The target was a glutaredoxin domain-containing protein from Oceanobacillus: MDNYDVIIYVSDNNQYCTKVVNLVKKYDVTYKIKNVTQNRDYMTEMQKKGVYGTPAMFVKGEKLSILGFQKERIHHTLRKVEN

The starting nanobody, numbered sequentially and not by an antibody scheme, was: QVQLQESGGGLVMTGGSLRLSCAVSGRSVSSLSVAWFRQAPGKEREFVSGMNAEGDKKYSADSVKDRFTISRDKTKNTVYLQMNSLKPEDTAVYYCAANRTADPSSPEDEKEYNYWGQGTQVTVSS

Predicted starting complex, target first:
Amino acid sequence: MDNYDVIIYVSDNNQYCTKVVNLVKKYDVTYKIKNVTQNRDYMTEMQKKGVYGTPAMFVKGEKLSILGFQKERIHHTLRKVEN
Amino acid sequence: QVQLQESGGGLVMTGGSLRLSCAVSGRSVSSLSVAWFRQAPGKEREFVSGMNAEGDKKYSADSVKDRFTISRDKTKNTVYLQMNSLKPEDTAVYYCAANRTADPSSPEDEKEYNYWGQGTQVTVSS
């Protein structure tokens, strides 16, 4: 059961991860950042969801994850769920 | 929208105890990182205690570390600050604050926090 509107899987030294996190901060959504470089359990967790790269963003109520820095797709998705 | 409302402030004697409450509405308290700040007259607002959204990391300012305890009740959607062994130096307006990120990078920095209550006065008399 997810307590957060957004879960973002990130890795170290990846500027696209930074760009996704900074974009998410602009919306009134709650979010958890899961760093797969720093925690191998997060890597396993992400792979069980069928995703093998970062950044990967999962949004509550959305069926598909958003892979990479897809600015317009992120914007439209977050506008639907922000408080 | 998230709203925070503090209560439980008042006048207490030195050495006494007081518990502050912060009612959270609009979102589950389990989805927010939370903190207490305080501001004494003529001073800058300072961090008191905080807790991440999972509840497994707690932070306290050195001046209150062994005397104040942050906690929460998920059923009541409320954050608490238990204040023991109160001193006149603890006199301040106490603010509840919350952040949309589950794990703040700088939990002591008030700029990290997106939502704020209006504050409750605590006065410790000698």

All structures and outcomes came from computation, not from experiment.

## Trial 1: Arg100

The predicted interaction suffered greatly when the binder's Arg100 was changed to Ala. This CDR3 arginine had hydrogen-bonded to the target's backbone at Lys25 and Tyr27, lain against Asp28 and Val29, and paired backbone to backbone with Tyr31. The variant could not be placed reliably, probably because a methyl group offered neither arginine's reach nor its hydrogen-bond donors. The starting design remained the baseline.

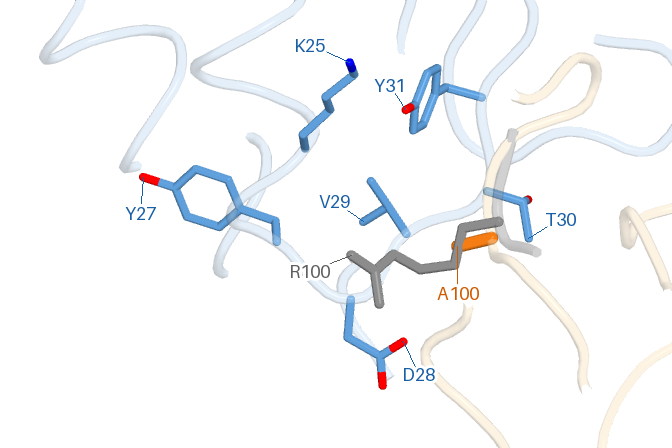
Arg100 to Ala, with the old side chain gray, the new one orange and target residues, including Lys25, Tyr27 and Asp28, blue. In every panel, a dashed line is a polar contact in that particular model; the text goes by what most predictions agree on, which may be fewer bonds.

## Trial 2: Arg27, Leu32, Ser105

When Arg27 to Lys, Leu32 to Phe and Ser105 to Thr were introduced, predicted binding improved. In CDR1, Lys27 kept the salt bridge to target Asp5 and the contact with Thr30, but gave up Asp28 and Asn83. Phe32 rested against target Thr30, which leucine had only grazed, and binder Ser31 gained a hydrogen bond to the backbone of target Asn3. Position 105 in CDR3 made no lasting contact either way. Fuller packing may have helped, though no swap was isolated. All three entered the baseline.

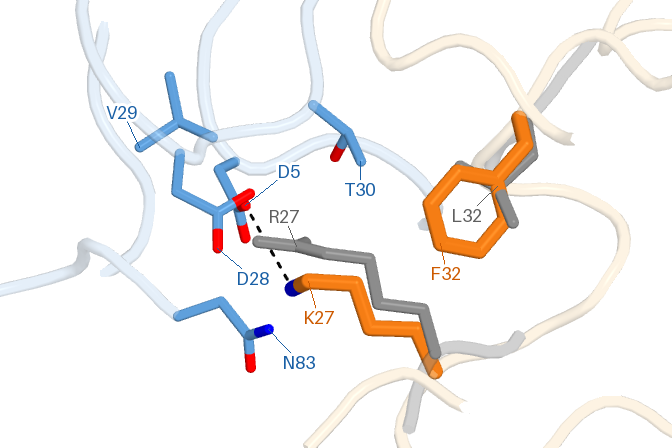
Arg27 to Lys and Leu32 to Phe near target Asp5, Asp28 and Thr30.

## Trial 3: Ala53, Asp103, Tyr115

In silico, Ala53 to Thr, Asp103 to Ser and Tyr115 to Val together lowered affinity sharply. Ala53 in CDR2 had touched target Tyr4, while in CDR3 Asp103 had formed a salt bridge with target Lys32 and Tyr115 a hydrogen bond with target Asp28. No convincing complex emerged, perhaps because two polar links were disturbed at once.

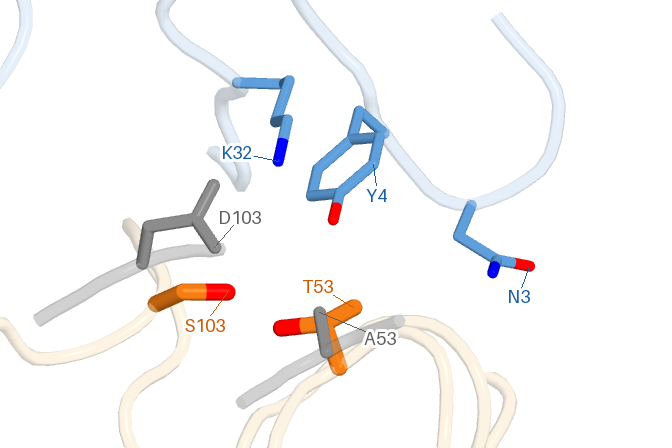
Ala53 to Thr and Asp103 to Ser beside target Tyr4 and Lys32.

## Trial 4: Ser30, Arg100, Thr101

For Ser30 to Ala, Arg100 to Asp and Thr101 to Ser, the computed verdict was strongly unfavorable. In the baseline, Arg100 also formed a salt bridge with target Asp28, so aspartate plausibly turned attraction into repulsion. The other swaps trimmed side chains near target Asn3 and Tyr31. Without a dependable model of the complex, their share was unknown.

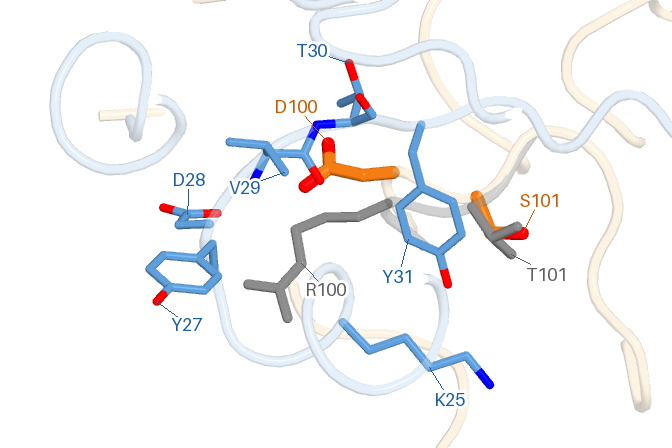
Arg100 to Asp and Thr101 to Ser, laid onto the baseline pose near target Asp28 and Tyr31.

## Trial 5: Lys111

According to the prediction, the Lys111 to Ser variant bound about as well as the baseline. Neither side chain at this CDR3 position held a contact with the target, which probably explained the indifference. The swap was not adopted here.

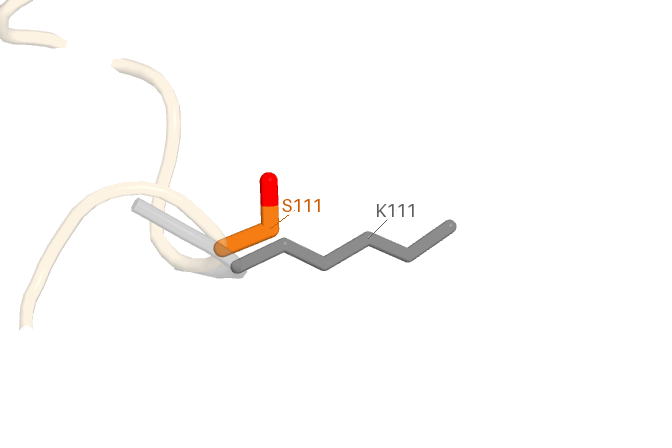
Lys111 to Ser, with no target residue close enough to draw.

## Trial 6: Ser30, Asn99, Lys111

The modelled interaction benefited from Ser30 to Leu, Asn99 to Ser and Lys111 to Ser. Ser30 in CDR1 had merely brushed target Asn3 and Tyr4, whereas the larger leucine settled against Asn3. Neither CDR3 position engaged the target before or after. Leucine was thus the likeliest contributor, although an indirect effect of Ser99 remained possible. All three swaps were carried forward.

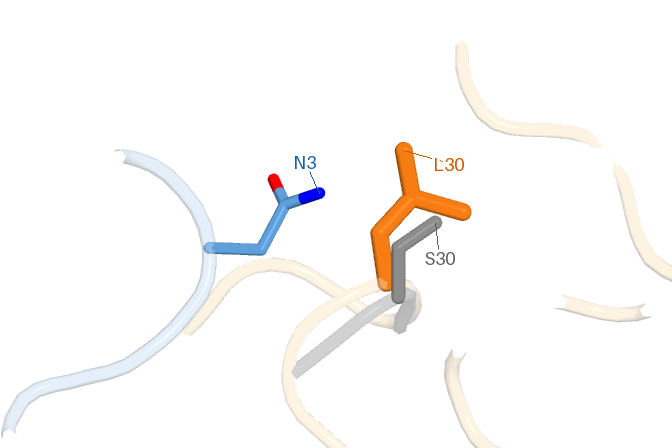
Ser30 to Leu beside target Asn3.

## Trial 7: Thr101

When Thr101 to Met was introduced alone, predicted binding improved. Both side chains lay against Tyr31, on a strand of the target, so the gain involved no new partner. Methionine's flexible, sulfur-bearing chain often suits aromatic rings and may have fitted this one better than the short, branched threonine. Met101 joined the baseline.

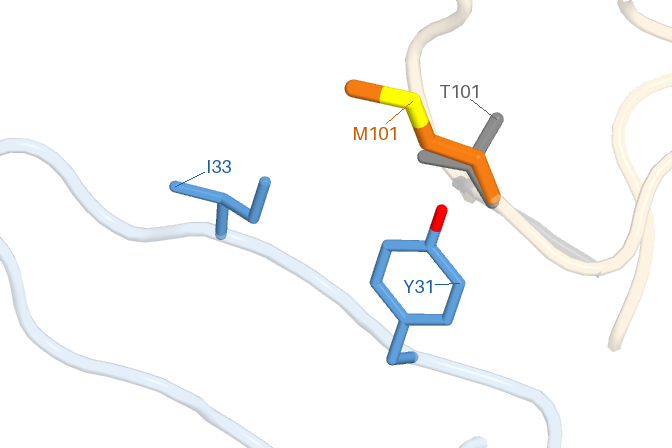
Thr101 to Met with target Tyr31 and Ile33.

## Trial 8: Gly26, Lys27, Asp103

With Gly26 to Tyr, Lys27 to Leu and Asp103 to His, computed affinity fell far below the baseline. The swaps removed the charges that had paired with target Asp5 and Lys32, and put a ring where glycine had skimmed target Asn83. Losing both salt bridges could explain why no credible binding mode was found.

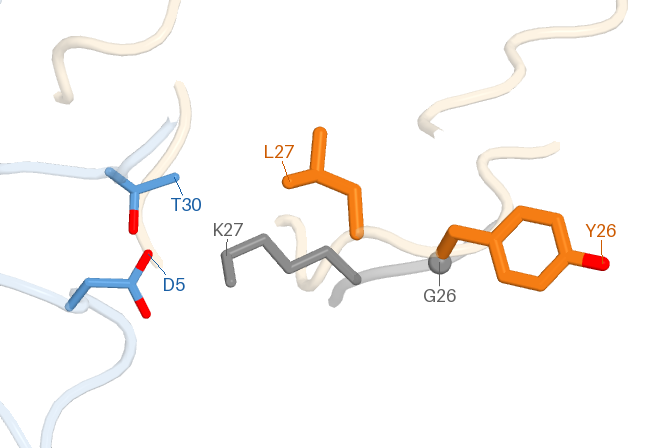
Lys27 to Leu and Gly26 to Tyr, laid onto the baseline pose near target Asp5 and Thr30.

## Trial 9: Lys27, Leu30, Met101

For Lys27 to Arg, Leu30 to Ser and Met101 to Asn, the predicted verdict was unfavorable. Arg27 kept the salt bridge to target Asp5 and hydrogen-bonded to target Thr30, but binder Ser31 lost its contact with that threonine. Ser30 scarcely reached target Asn3, while Asn101 still met target Tyr31. Exchanging two nonpolar side chains for polar ones probably cost more than the new hydrogen bond returned.

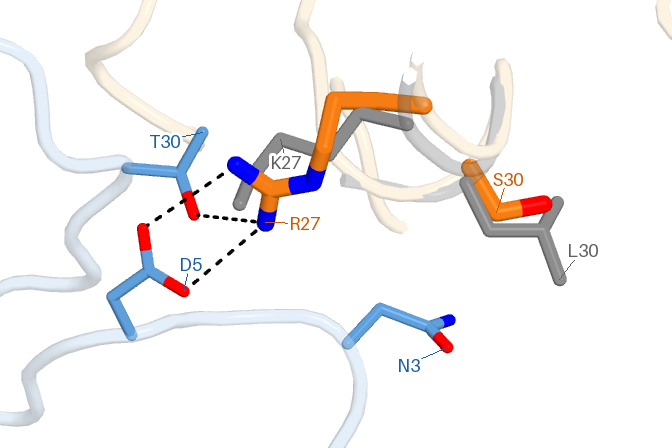
Lys27 to Arg and Leu30 to Ser with target Asn3, Asp5 and Thr30.

## Trial 10: Glu54

The Glu54 to Asp variant was predicted to bind much like the baseline. The shorter CDR2 acid kept the hydrogen bond to target Tyr4 and added a salt bridge to target Lys32, but binder Ala53 lost touch with Tyr4. Gain and loss may have cancelled, and Glu54 stayed.

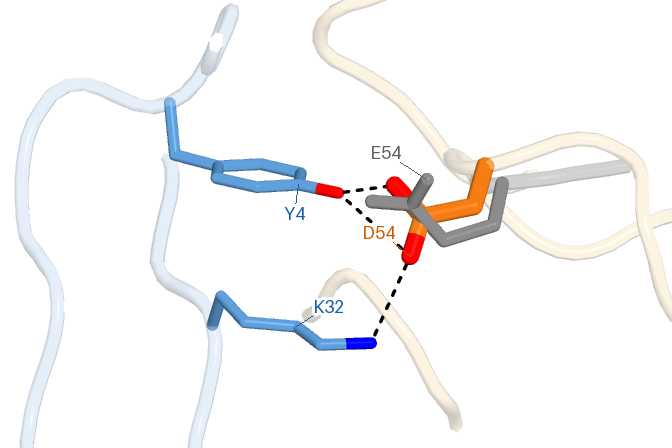
Glu54 to Asp beside target Tyr4 and Lys32.

## Trial 11: Ala102

The modelled interaction suffered severely from Ala102 to Leu. This CDR3 alanine had nestled against target Tyr4 and Lys32 while its backbone hydrogen-bonded to that of target Tyr31. The variant found no well-defined position, suggesting that leucine was too large for a site where the two backbones ran so close.

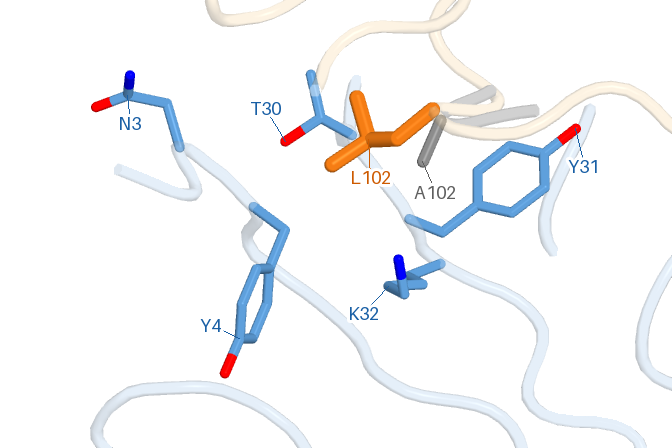
Ala102 to Leu among target Tyr4, Tyr31 and Lys32.

## Trial 12: Gly26, Lys27, Arg100

When Gly26 to Arg, Lys27 to Arg and Arg100 to Gly were introduced, predicted binding declined. Gly100 kept only the backbone bond to target Tyr31, Arg27 held only target Asp5, and Arg26 found no steady partner. Binder Tyr115 gained packing against target Asp28, while binder Leu30 left target Asn3. The missing Arg100 side chain was the likeliest cause. The contacts did not explain why this variant kept a defined pose when the Ala100 variant had not.

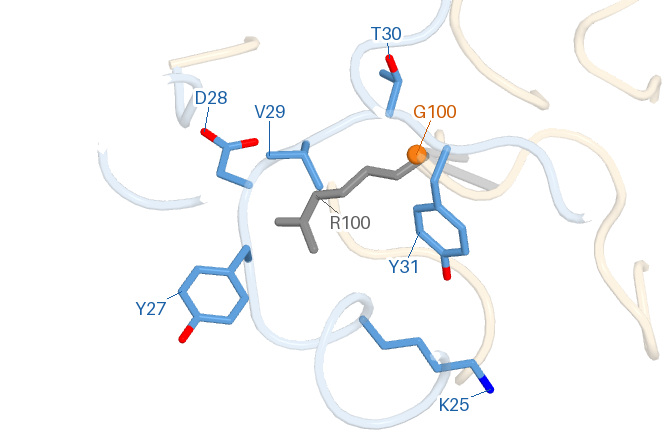
Arg100 to Gly beside target Lys25 and Tyr27 through Tyr31.

## Trial 13: Lys27, Glu54, Asp103

In silico, affinity dropped steeply with Lys27 to Thr, Glu54 to Thr and Asp103 to Asn. Neutral residues replaced the charged partners of target Asp5, Tyr4 and Lys32, and the complex became uncertain. Polarity alone seemed a poor substitute for complementary charge, though the swaps could not be separated.

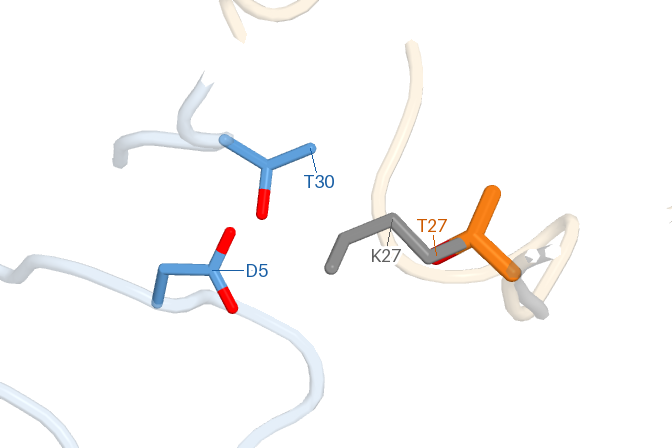
Lys27 to Thr, laid onto the baseline pose near target Asp5 and Thr30.

## Trial 14: Lys27, Ala102, Tyr115

For Lys27 to Asn, Ala102 to Gln and Tyr115 to Arg, the computed verdict was heavily unfavorable. No trustworthy arrangement was obtained. Glutamine may have crowded target Tyr4 and Lys32, as suspected for leucine, but the binder's partners for target Asp5 and Asp28 had also changed.

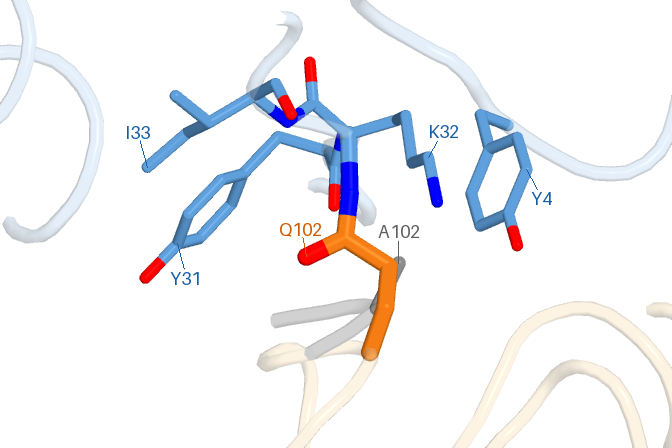
Ala102 to Gln with target Tyr4, Tyr31 and Lys32.

## Trial 15: Ser31, Ala53, Arg100

According to the prediction, the variant with Ser31 to His, Ala53 to Gln and Arg100 to Tyr bound far worse than the baseline. Larger residues replaced small ones beside target Asn3 and Tyr4, and tyrosine lacked the charge to pair with target Asp28. Either crowding or lost attraction could have left the binder without a clear placement.

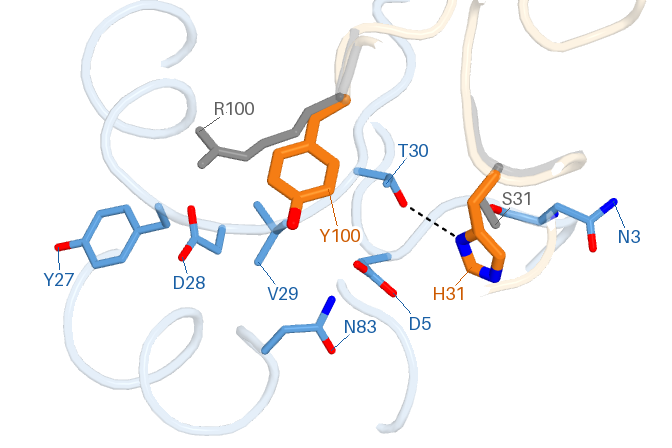
Arg100 to Tyr and Ser31 to His near target Asn3, Asp28 and Thr30.

## Trial 16: Ala53, Arg100, Tyr115

The predicted interaction suffered badly with Ala53 to Ser, Arg100 to Met and Tyr115 to Thr. Methionine offered length without charge, and threonine lacked tyrosine's reach, so target Asp28 probably lost both polar partners. Serine also added a hydroxyl beside target Tyr4. The modelled complex was too doubtful to check this reading.

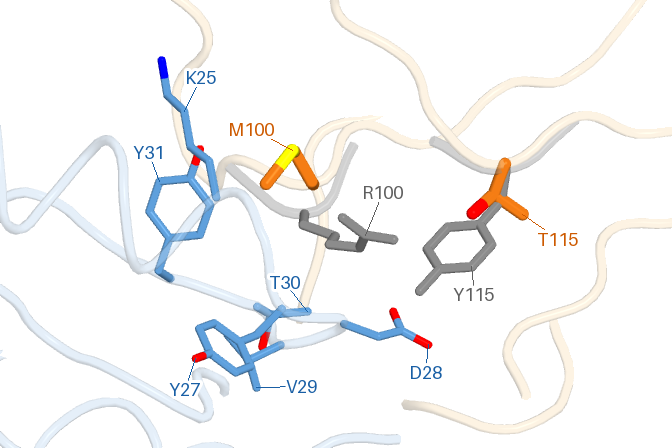
Arg100 to Met and Tyr115 to Thr, laid onto the baseline pose near target Tyr27 and Asp28.

## Trial 17: Ala53, Ala102, Tyr115

When Ala53 to Tyr, Ala102 to Asp and Tyr115 to Asn were introduced, predicted binding declined drastically. Both alanines touching target Tyr4 were enlarged, and a hydrogen-bond partner of target Asp28 was shortened. No secure fit resulted, perhaps because crowding and charge burial outweighed any attraction between Asp102 and target Lys32.

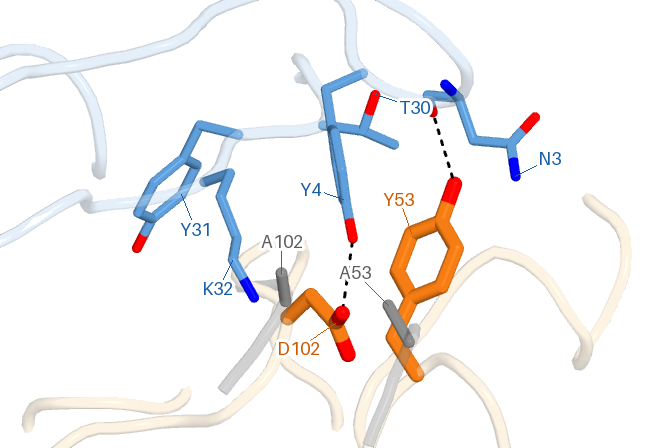
Ala102 to Asp and Ala53 to Tyr with target Tyr4, Tyr31 and Lys32.

## What the target favored

The best design was the baseline reached in trial 7, predicted to bind far better than the start. It carried Lys27, Leu30, Phe32, Ser99, Met101, Thr105 and Ser111.

Its sequence was: QVQLQESGGGLVMTGGSLRLSCAVSGKSVLSFSVAWFRQAPGKEREFVSGMNAEGDKKYSADSVKDRFTISRDKTKNTVYLQMNSLKPEDTAVYYCAASRMADPTSPEDESEYNYWGQGTQVTVSS

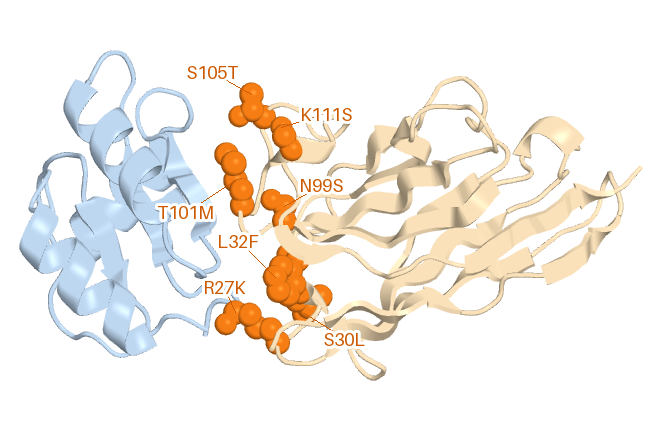
The final complex, with the target pale blue, the binder pale orange and side chains that differ from the start as orange spheres.

The predictions favored a CDR3 bonded to the backbone of target Tyr31 through binder positions 100 and 102. Single swaps supported a long, cationic arginine at 100 for the target's Asp28 loop, methionine at 101 against Tyr31, and a small alanine at 102 beside Tyr4 and Lys32.

Combined swaps suggested, less directly, a positive residue at 27 for target Asp5, an acid at 103 for target Lys32, and tyrosine at 115 for target Asp28. They also favored nonpolar bulk at 30 and 32 against target Asn3 and Thr30, with binder Ser31 and Ala53 left small. Either acid served at 54. The changes to avoid, by these predictions, were replacing Arg100, enlarging Ala102 and stripping away the charges that matched the target's own.